Antibody variants against a putative lactoylglutathione lyase relative

The target is a putative enzyme related to lactoylglutathione lyase, from Micrococcaceae.

Target sequence: MKIDQAHVLVNDQDAAKAFYTEVLGFEVETDFASGDFRWLALRAPGPDAGAALVLGRAEGAAVAFQNETRLAGMPAFVLTLTGGHEEFERIRARGAEVISEPQQQEYGGTDALINDTVGNIICLHQD

Starting antibody Fv, numbered sequentially along each chain: VH: EVQLVQSGAEVKKPGESLKISCKGSGYTFTDYAIGWVRQMPGKGLEWMGYIIPLVSVSRYSEKFKVQVTISADKSISTAYLQWSSLKASDTAMYYCARRGPLPQGNGSLYVWGQGTLVTVSS VL: DIVMTQTPLSLSVTPGQPASISCRSSQSLLVPHMPTQLHWYLQKPGQSPQLLIYEVSNRFSGVPDRFSGSGSGTDFTLKISRVEAEDVGVYYCMQSLFLRGTFGQGTKVEIK

Backbone model:
Amino acid sequence: MKIDQAHVLVNDQDAAKAFYTEVLGFEVETDFASGDFRWLALRAPGPDAGAALVLGRAEGAAVAFQNETRLAGMPAFVLTLTGGHEEFERIRARGAEVISEPQQQEYGGTDALINDTVGNIICLHQD
Amino acid sequence: EVQLVQSGAEVKKPGESLKISCKGSGYTFTDYAIGWVRQMPGKGLEWMGYIIPLVSVSRYSEKFKVQVTISADKSISTAYLQWSSLKASDTAMYYCARRGPLPQGNGSLYVWGQGTLVTVSS
Amino acid sequence: DIVMTQTPLSLSVTPGQPASISCRSSQSLLVPHMPTQLHWYLQKPGQSPQLLIYEVSNRFSGVPDRFSGSGSGTDFTLKISRVEAEDVGVYYCMQSLFLRGTFGQGTKVEIK
């Protein structure tokens, strides 16, 4: 079994779409809107793409949850950069704010943290 | 310049209520949590809890959750620590503190208020 | 709650000599893909606490390079390579995992 879709809270779906497509290089799988509802699903490019991320607008208690987890330094999710350090530098060059520089970890690999500008920390992992 | 300015010292009697304040300036108040720290005379620092002003969510250490109320008024950039009925054992210095922004201080207490001395005597 | 234990609780140092303070947590502070939330503070006599080191080893802005932090998991150390008169005060470690802080008991540093 594998995860096909997972939900990520964002505080602004338009800004999220722009960041995830323009900075991270994600591709739009579905962008459907009806009234105040919007289903925005994105997927990383290439054959090794994992689950789609459904970027849902945080409302009510979800805003509190998103803020608390971000303030705790908890990544919303972890991306493995198959293009390694060169891919990380491209993401930075496209405008990603780096919270923590790439650093070797005792549990293996190299982690960096970035701000997704829509309320989340993202961990960028290199094997 | 990021600052936390606390209300002045208080002298109270057991059973009285009290609300002390912590006013933030020089930053967007609703972007960060504000924590409260107790220091009893001659003792170390004790973490009491925090508030996320944007959503008015307060969390408490187990020791303090029935003893105090932590609140905020985001319209005036102010956090509060409040007792409904003071005890002599509440005599202490109380600090407010804010987390630092990334990259300067993730999860750490970057900015501290000057402290508010609360004296409760019978 | 995570209990933080500092050793020693008191330290007398000749000026210019090194000092080392140990901090141990009752459970590991390691969470994969998260920074380790272990911080060090100094409270000088009559002052509010001030941040020295955040996330184990990062010196806060304006903190001299004679201060260094290290460790992982449950065992952490603050070192002062050459103690100066301005370094007198009480040093606290603190964990803030998931925004739920706990302080160590403090280590009082004095000059001989």

All structures and binding outcomes here are computed, not measured.

1. The first variant has aspartate in place of light-chain Leu30, a CDR-L1 residue that rests against Glu106 and Tyr107 in a target loop. It is a far poorer predicted binder than the starting design, which remains the current lead. No reliable pose emerges, but the swap probably both removes a hydrophobic contact and brings a negative charge up to the target's glutamate.

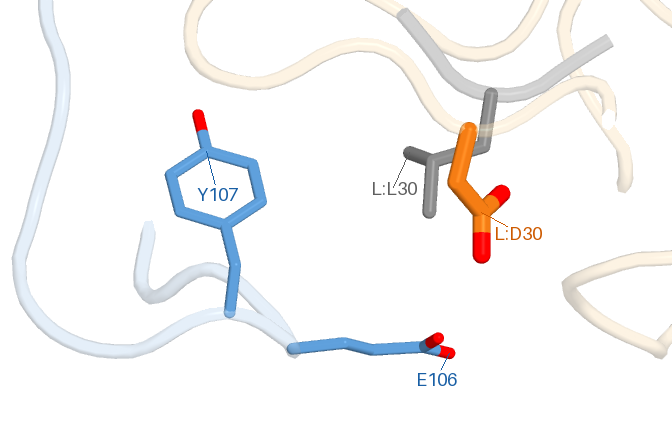
Aspartate (orange) in place of light-chain Leu30 (gray), with target Glu106 and Tyr107 in blue. Dashes in these pictures mark polar contacts in a single prediction; the description keeps to bonds found in a majority of the models.

2. Next comes tryptophan in place of light-chain Phe98, which lies in CDR-L3 against the target's Met74. The calculation favors this variant, and it becomes the current lead. Tryptophan keeps the same partner, and its broader ring plausibly covers more of the flexible, nonpolar methionine side chain.

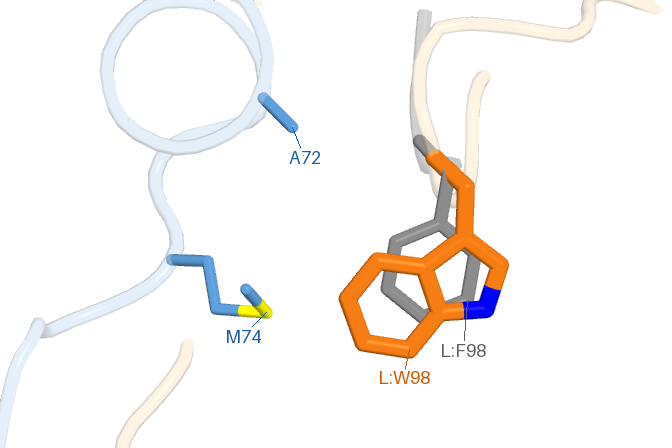
Tryptophan in place of light-chain Phe98, with target Ala72 and Met74.

3. In CDR-H2, alanine goes in place of heavy-chain Val57, which only grazes Ala64 and Glu68 on a target helix. Predicted binding is essentially unchanged, and valine stays. Alanine still brushes the target's Ala64, and so peripheral a side chain probably has little to lose by being shortened.

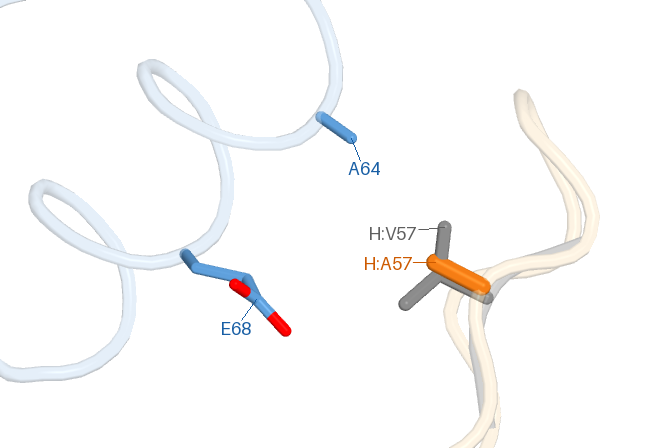
Alanine in place of heavy-chain Val57, with target Ala64 and Glu68.

4. This variant puts tyrosine in place of heavy-chain Asn106, a CDR-H3 residue that hydrogen-bonds to the backbone of the target's Leu71. It is predicted to bind more weakly and is set aside. Tyrosine bonds instead to the backbone of target Ala72 and lies against Ala72 and Gly73. The new contacts apparently do not compensate, perhaps because a compact amide fits the end of this helix better than a long aromatic side chain.

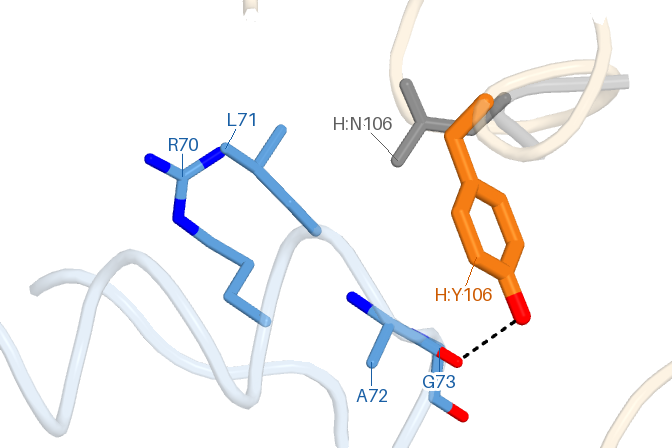
Tyrosine in place of heavy-chain Asn106, with target Arg70, Leu71, Ala72 and Gly73.

5. Back in CDR-L1, lysine goes in place of light-chain Pro35, which sits against Leu113 on a target strand. The swap is predicted to improve binding and joins the current lead. Lysine makes only glancing contact with the target's Ser100, Gln103 and Leu113, so the contacts do not explain the gain. Freeing the loop from proline's backbone constraint is one possibility.

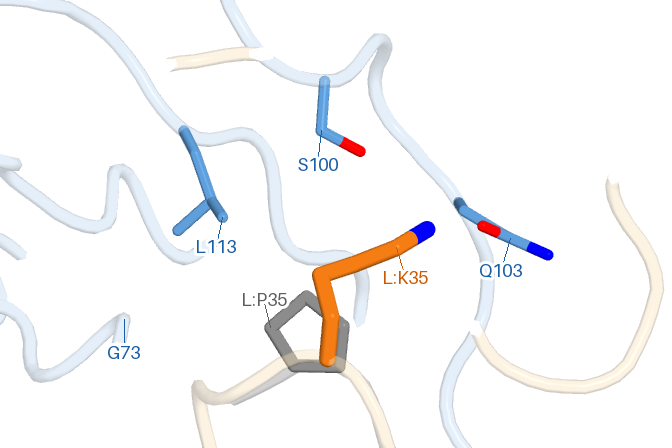
Lysine in place of light-chain Pro35, with target Ser100, Gln103 and Leu113.

6. Here tyrosine stands in place of heavy-chain Arg59, a CDR-H2 residue that lies along the target's Glu68 and forms a salt bridge with it. The calculation strongly disfavors the variant, so arginine is retained. The modelled complex is too uncertain to read contacts from. A neutral tyrosine cannot replace the charge pairing, which is the likely cause.

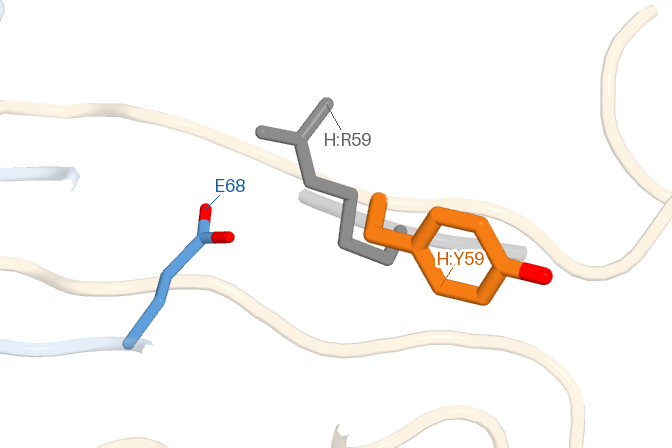
Tyrosine in place of heavy-chain Arg59, with target Glu68.

7. The next swap is tyrosine in place of light-chain Leu99 in CDR-L3, which in the current lead nestles against the target's Glu68, Leu71 and Ala72. The result is a much poorer predicted binder, and leucine stays. Tyrosine merely skims Glu68. Heavy-chain Val57 gains contact with target Ala64, but heavy-chain Ile52 loses target Leu71, and light-chain Ser72 loses a hydrogen bond to target Glu106. Such scattered changes suggest that the ring does not fit against the helix and shifts the whole antibody.

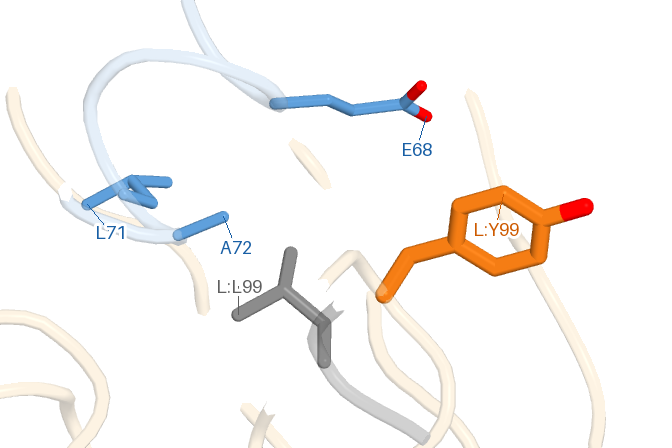
Tyrosine in place of light-chain Leu99, with target Glu68, Leu71 and Ala72.

8. Aspartate goes in place of heavy-chain Tyr50, which hydrogen-bonds from CDR-H2 to the target's Glu68. This is predicted to impair binding and is not kept. Aspartate makes no consistent contact with the target. It is probably too short to reach the glutamate, and its like charge would discourage a closer approach.

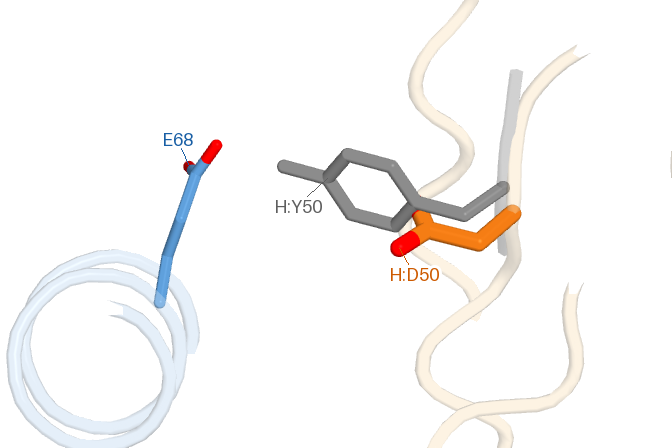
Aspartate in place of heavy-chain Tyr50, with target Glu68.

9. Nearby in CDR-H2, arginine is tried in place of heavy-chain Ile52, which leans on the target's Glu68 and Leu71. The variant is predicted to bind far more weakly, and the current lead stands. Arginine touches both of those residues and also target Asn67, so lost contacts are not the explanation. Confining a long, charged side chain beside a leucine may cost more than the nearby glutamate repays.

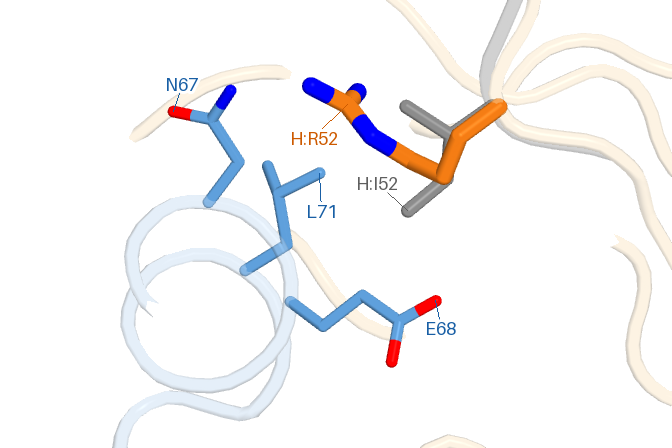
Arginine in place of heavy-chain Ile52, with target Asn67, Glu68 and Leu71.

10. This variant carries leucine in place of light-chain His33. The histidine reaches from CDR-L1 to Val78, Cys123 and His125 on the target's strands and hydrogen-bonds to target Asp111, while its backbone bonds to target Tyr107. The swap is heavily disfavored by the calculation and is dropped. There is no dependable pose to inspect, but a branched aliphatic side chain may be a poor substitute for a flat ring with a polar edge.

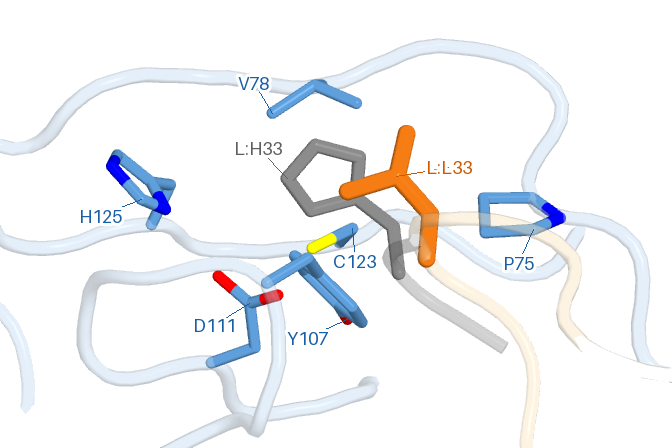
Leucine in place of light-chain His33, with target Val78, Tyr107, Asp111, Cys123 and His125.

11. One position along, threonine goes in place of light-chain Met34, which covers Gly73 and Met74 in a target loop. The calculation shows no clear preference, so methionine remains. Threonine still meets target Met74, and light-chain Val31 now does too, while heavy-chain Arg59 loses its close packing with target Glu68. These gains and losses may roughly cancel.

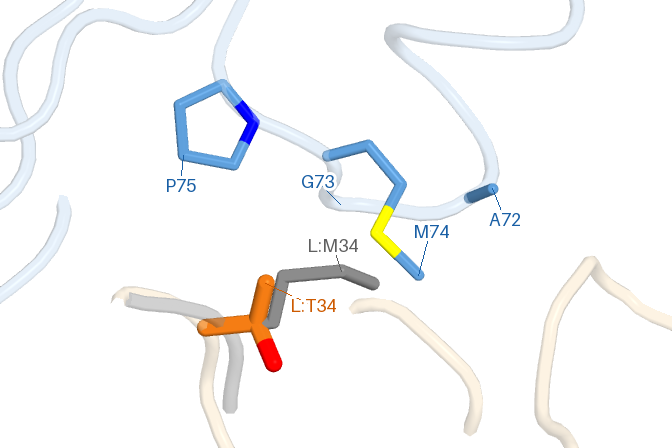
Threonine in place of light-chain Met34, with target Ala72, Gly73, Met74 and Pro75.

12. In CDR-H3, valine goes in place of heavy-chain Arg99, which in the current lead makes only faint contact with the target's Leu71. This variant is a better predicted binder and becomes the current lead. Valine sits directly against Leu71. Elsewhere in the heavy chain, the Asp31 backbone gains a hydrogen bond to target Arg70, Val57 meets target Ala64, and Ile52 trades target Leu71 for Asn67. A smaller, uncharged side chain probably lets the heavy chain settle more comfortably on the helix.

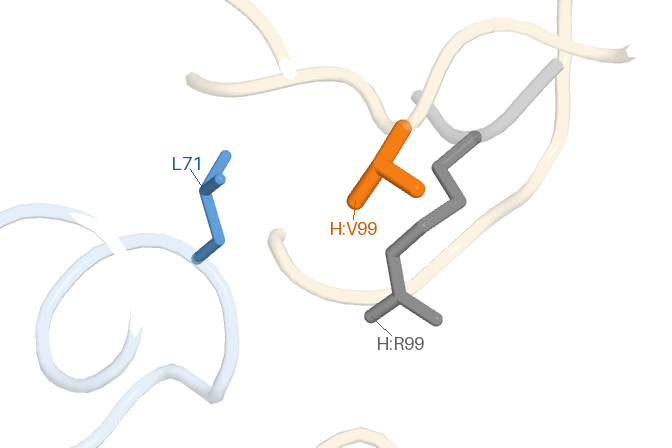
Valine in place of heavy-chain Arg99, with target Leu71.

13. Next is tyrosine in place of heavy-chain Asp31, the CDR-H1 residue whose backbone bonds to the target's Arg70. Predicted binding stays about level, and aspartate is kept. Tyrosine preserves the bond and also lies against Arg70, while heavy-chain Pro101 picks up target Leu71. The useful interaction here seems to belong to the main chain, which either residue can supply.

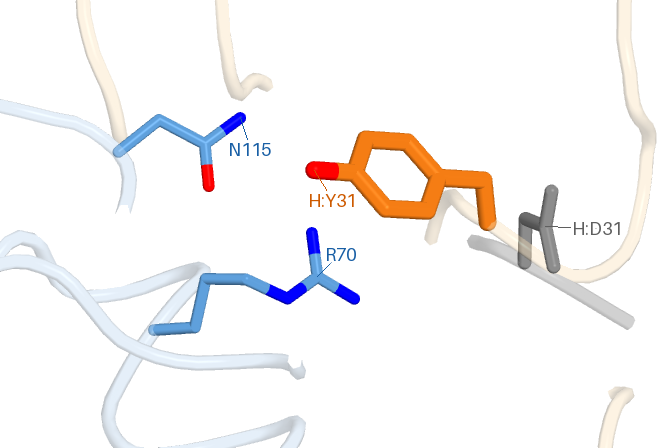
Tyrosine in place of heavy-chain Asp31, with target Arg70 and Asn115.

14. Tyrosine now goes in place of light-chain His33, which contacts the target's Val78, Cys123 and His125 and bonds to its Tyr107 and Asp111. The variant is predicted to bind about as well as the current lead, which keeps histidine. Tyrosine holds the same packing partners and the backbone bond to Tyr107, adds packing against Tyr107, and gives up the bond to Asp111. Set beside the leucine variant, this suggests that an aromatic ring matters more than that particular hydrogen bond.

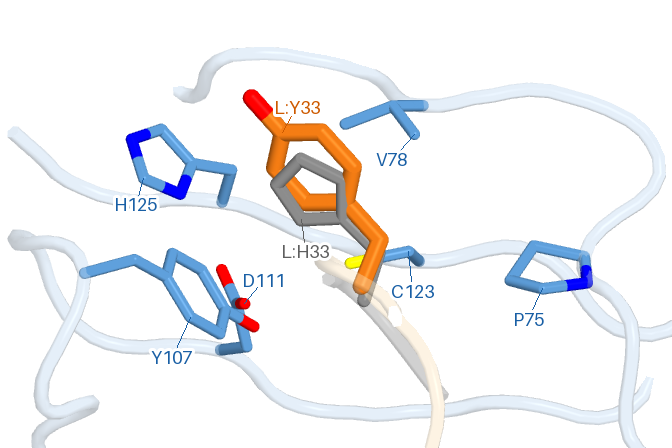
Tyrosine in place of light-chain His33, with target Val78, Tyr107, Asp111, Cys123 and His125.

15. Glutamine goes in place of heavy-chain Val99, which rests on the target's Leu71. The swap is about neutral in the calculation, and valine stays. Glutamine both touches Leu71 and hydrogen-bonds to its backbone. Heavy-chain Asn106 bonds to that backbone too, and heavy-chain Ile52 and Pro103 gain target Leu71 and Ile99, respectively. In exchange, heavy-chain Asp31, Ile52 and Val55 lose their respective contacts with target Arg70, Asn67 and Val63. Since valine and glutamine fare alike, the earlier gain probably comes from removing arginine's charge or length.

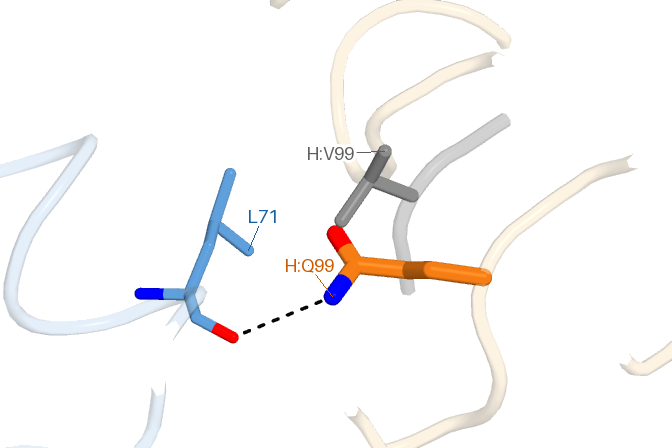
Glutamine in place of heavy-chain Val99, with target Leu71.

The best design overall is variant 12, a far better predicted binder than the start. It carries tryptophan in place of light-chain Phe98, lysine in place of light-chain Pro35 and valine in place of heavy-chain Arg99, and its interface is modelled with confidence.

Final sequence: VH: EVQLVQSGAEVKKPGESLKISCKGSGYTFTDYAIGWVRQMPGKGLEWMGYIIPLVSVSRYSEKFKVQVTISADKSISTAYLQWSSLKASDTAMYYCARVGPLPQGNGSLYVWGQGTLVTVSS VL: DIVMTQTPLSLSVTPGQPASISCRSSQSLLVPHMKTQLHWYLQKPGQSPQLLIYEVSNRFSGVPDRFSGSGSGTDFTLKISRVEAEDVGVYYCMQSLWLRGTFGQGTKVEIK

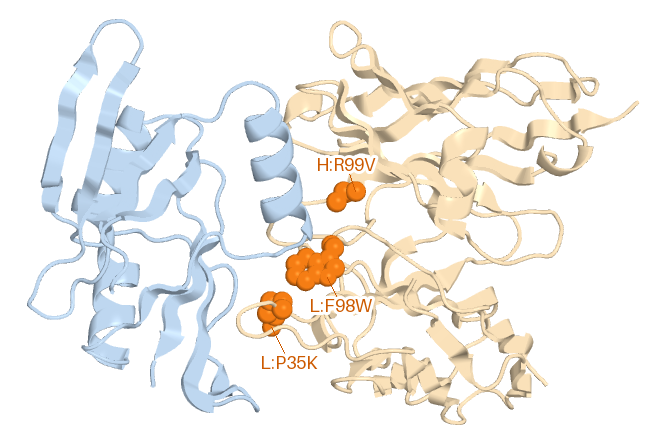
The final complex, with the target pale blue, the antibody pale orange and the side chains that differ from the start as orange spheres.

The predictions favor a binder that holds the target's helix around Glu68 and Leu71. Glu68 is best served by a positive partner, heavy-chain Arg59, and a hydrogen-bond donor with enough reach, heavy-chain Tyr50. Beside these, the calculation prefers medium-sized aliphatic side chains at heavy-chain 52 and light-chain 99, an uncharged residue such as valine or glutamine at heavy-chain 99, and asparagine over tyrosine at heavy-chain 106.

On the target's neighboring loops and strands, the predictions favor hydrophobic leucine at light-chain 30, histidine or tyrosine at light-chain 33, and a broad tryptophan ring at light-chain 98 over target Met74. Lysine is preferred to proline at light-chain 35, and in the final model it hydrogen-bonds to target Gln103 and lies against target Leu113. Heavy-chain 31 and 57 and light-chain 34 each tolerate the one alternative tried.

The changes to avoid, by these predictions, are acidic residues facing the target's Glu68 or Glu106, loss of the salt bridge, arginine next to the target's Leu71, bulky tyrosines against the end of the helix, and loss of the ring at light-chain 33.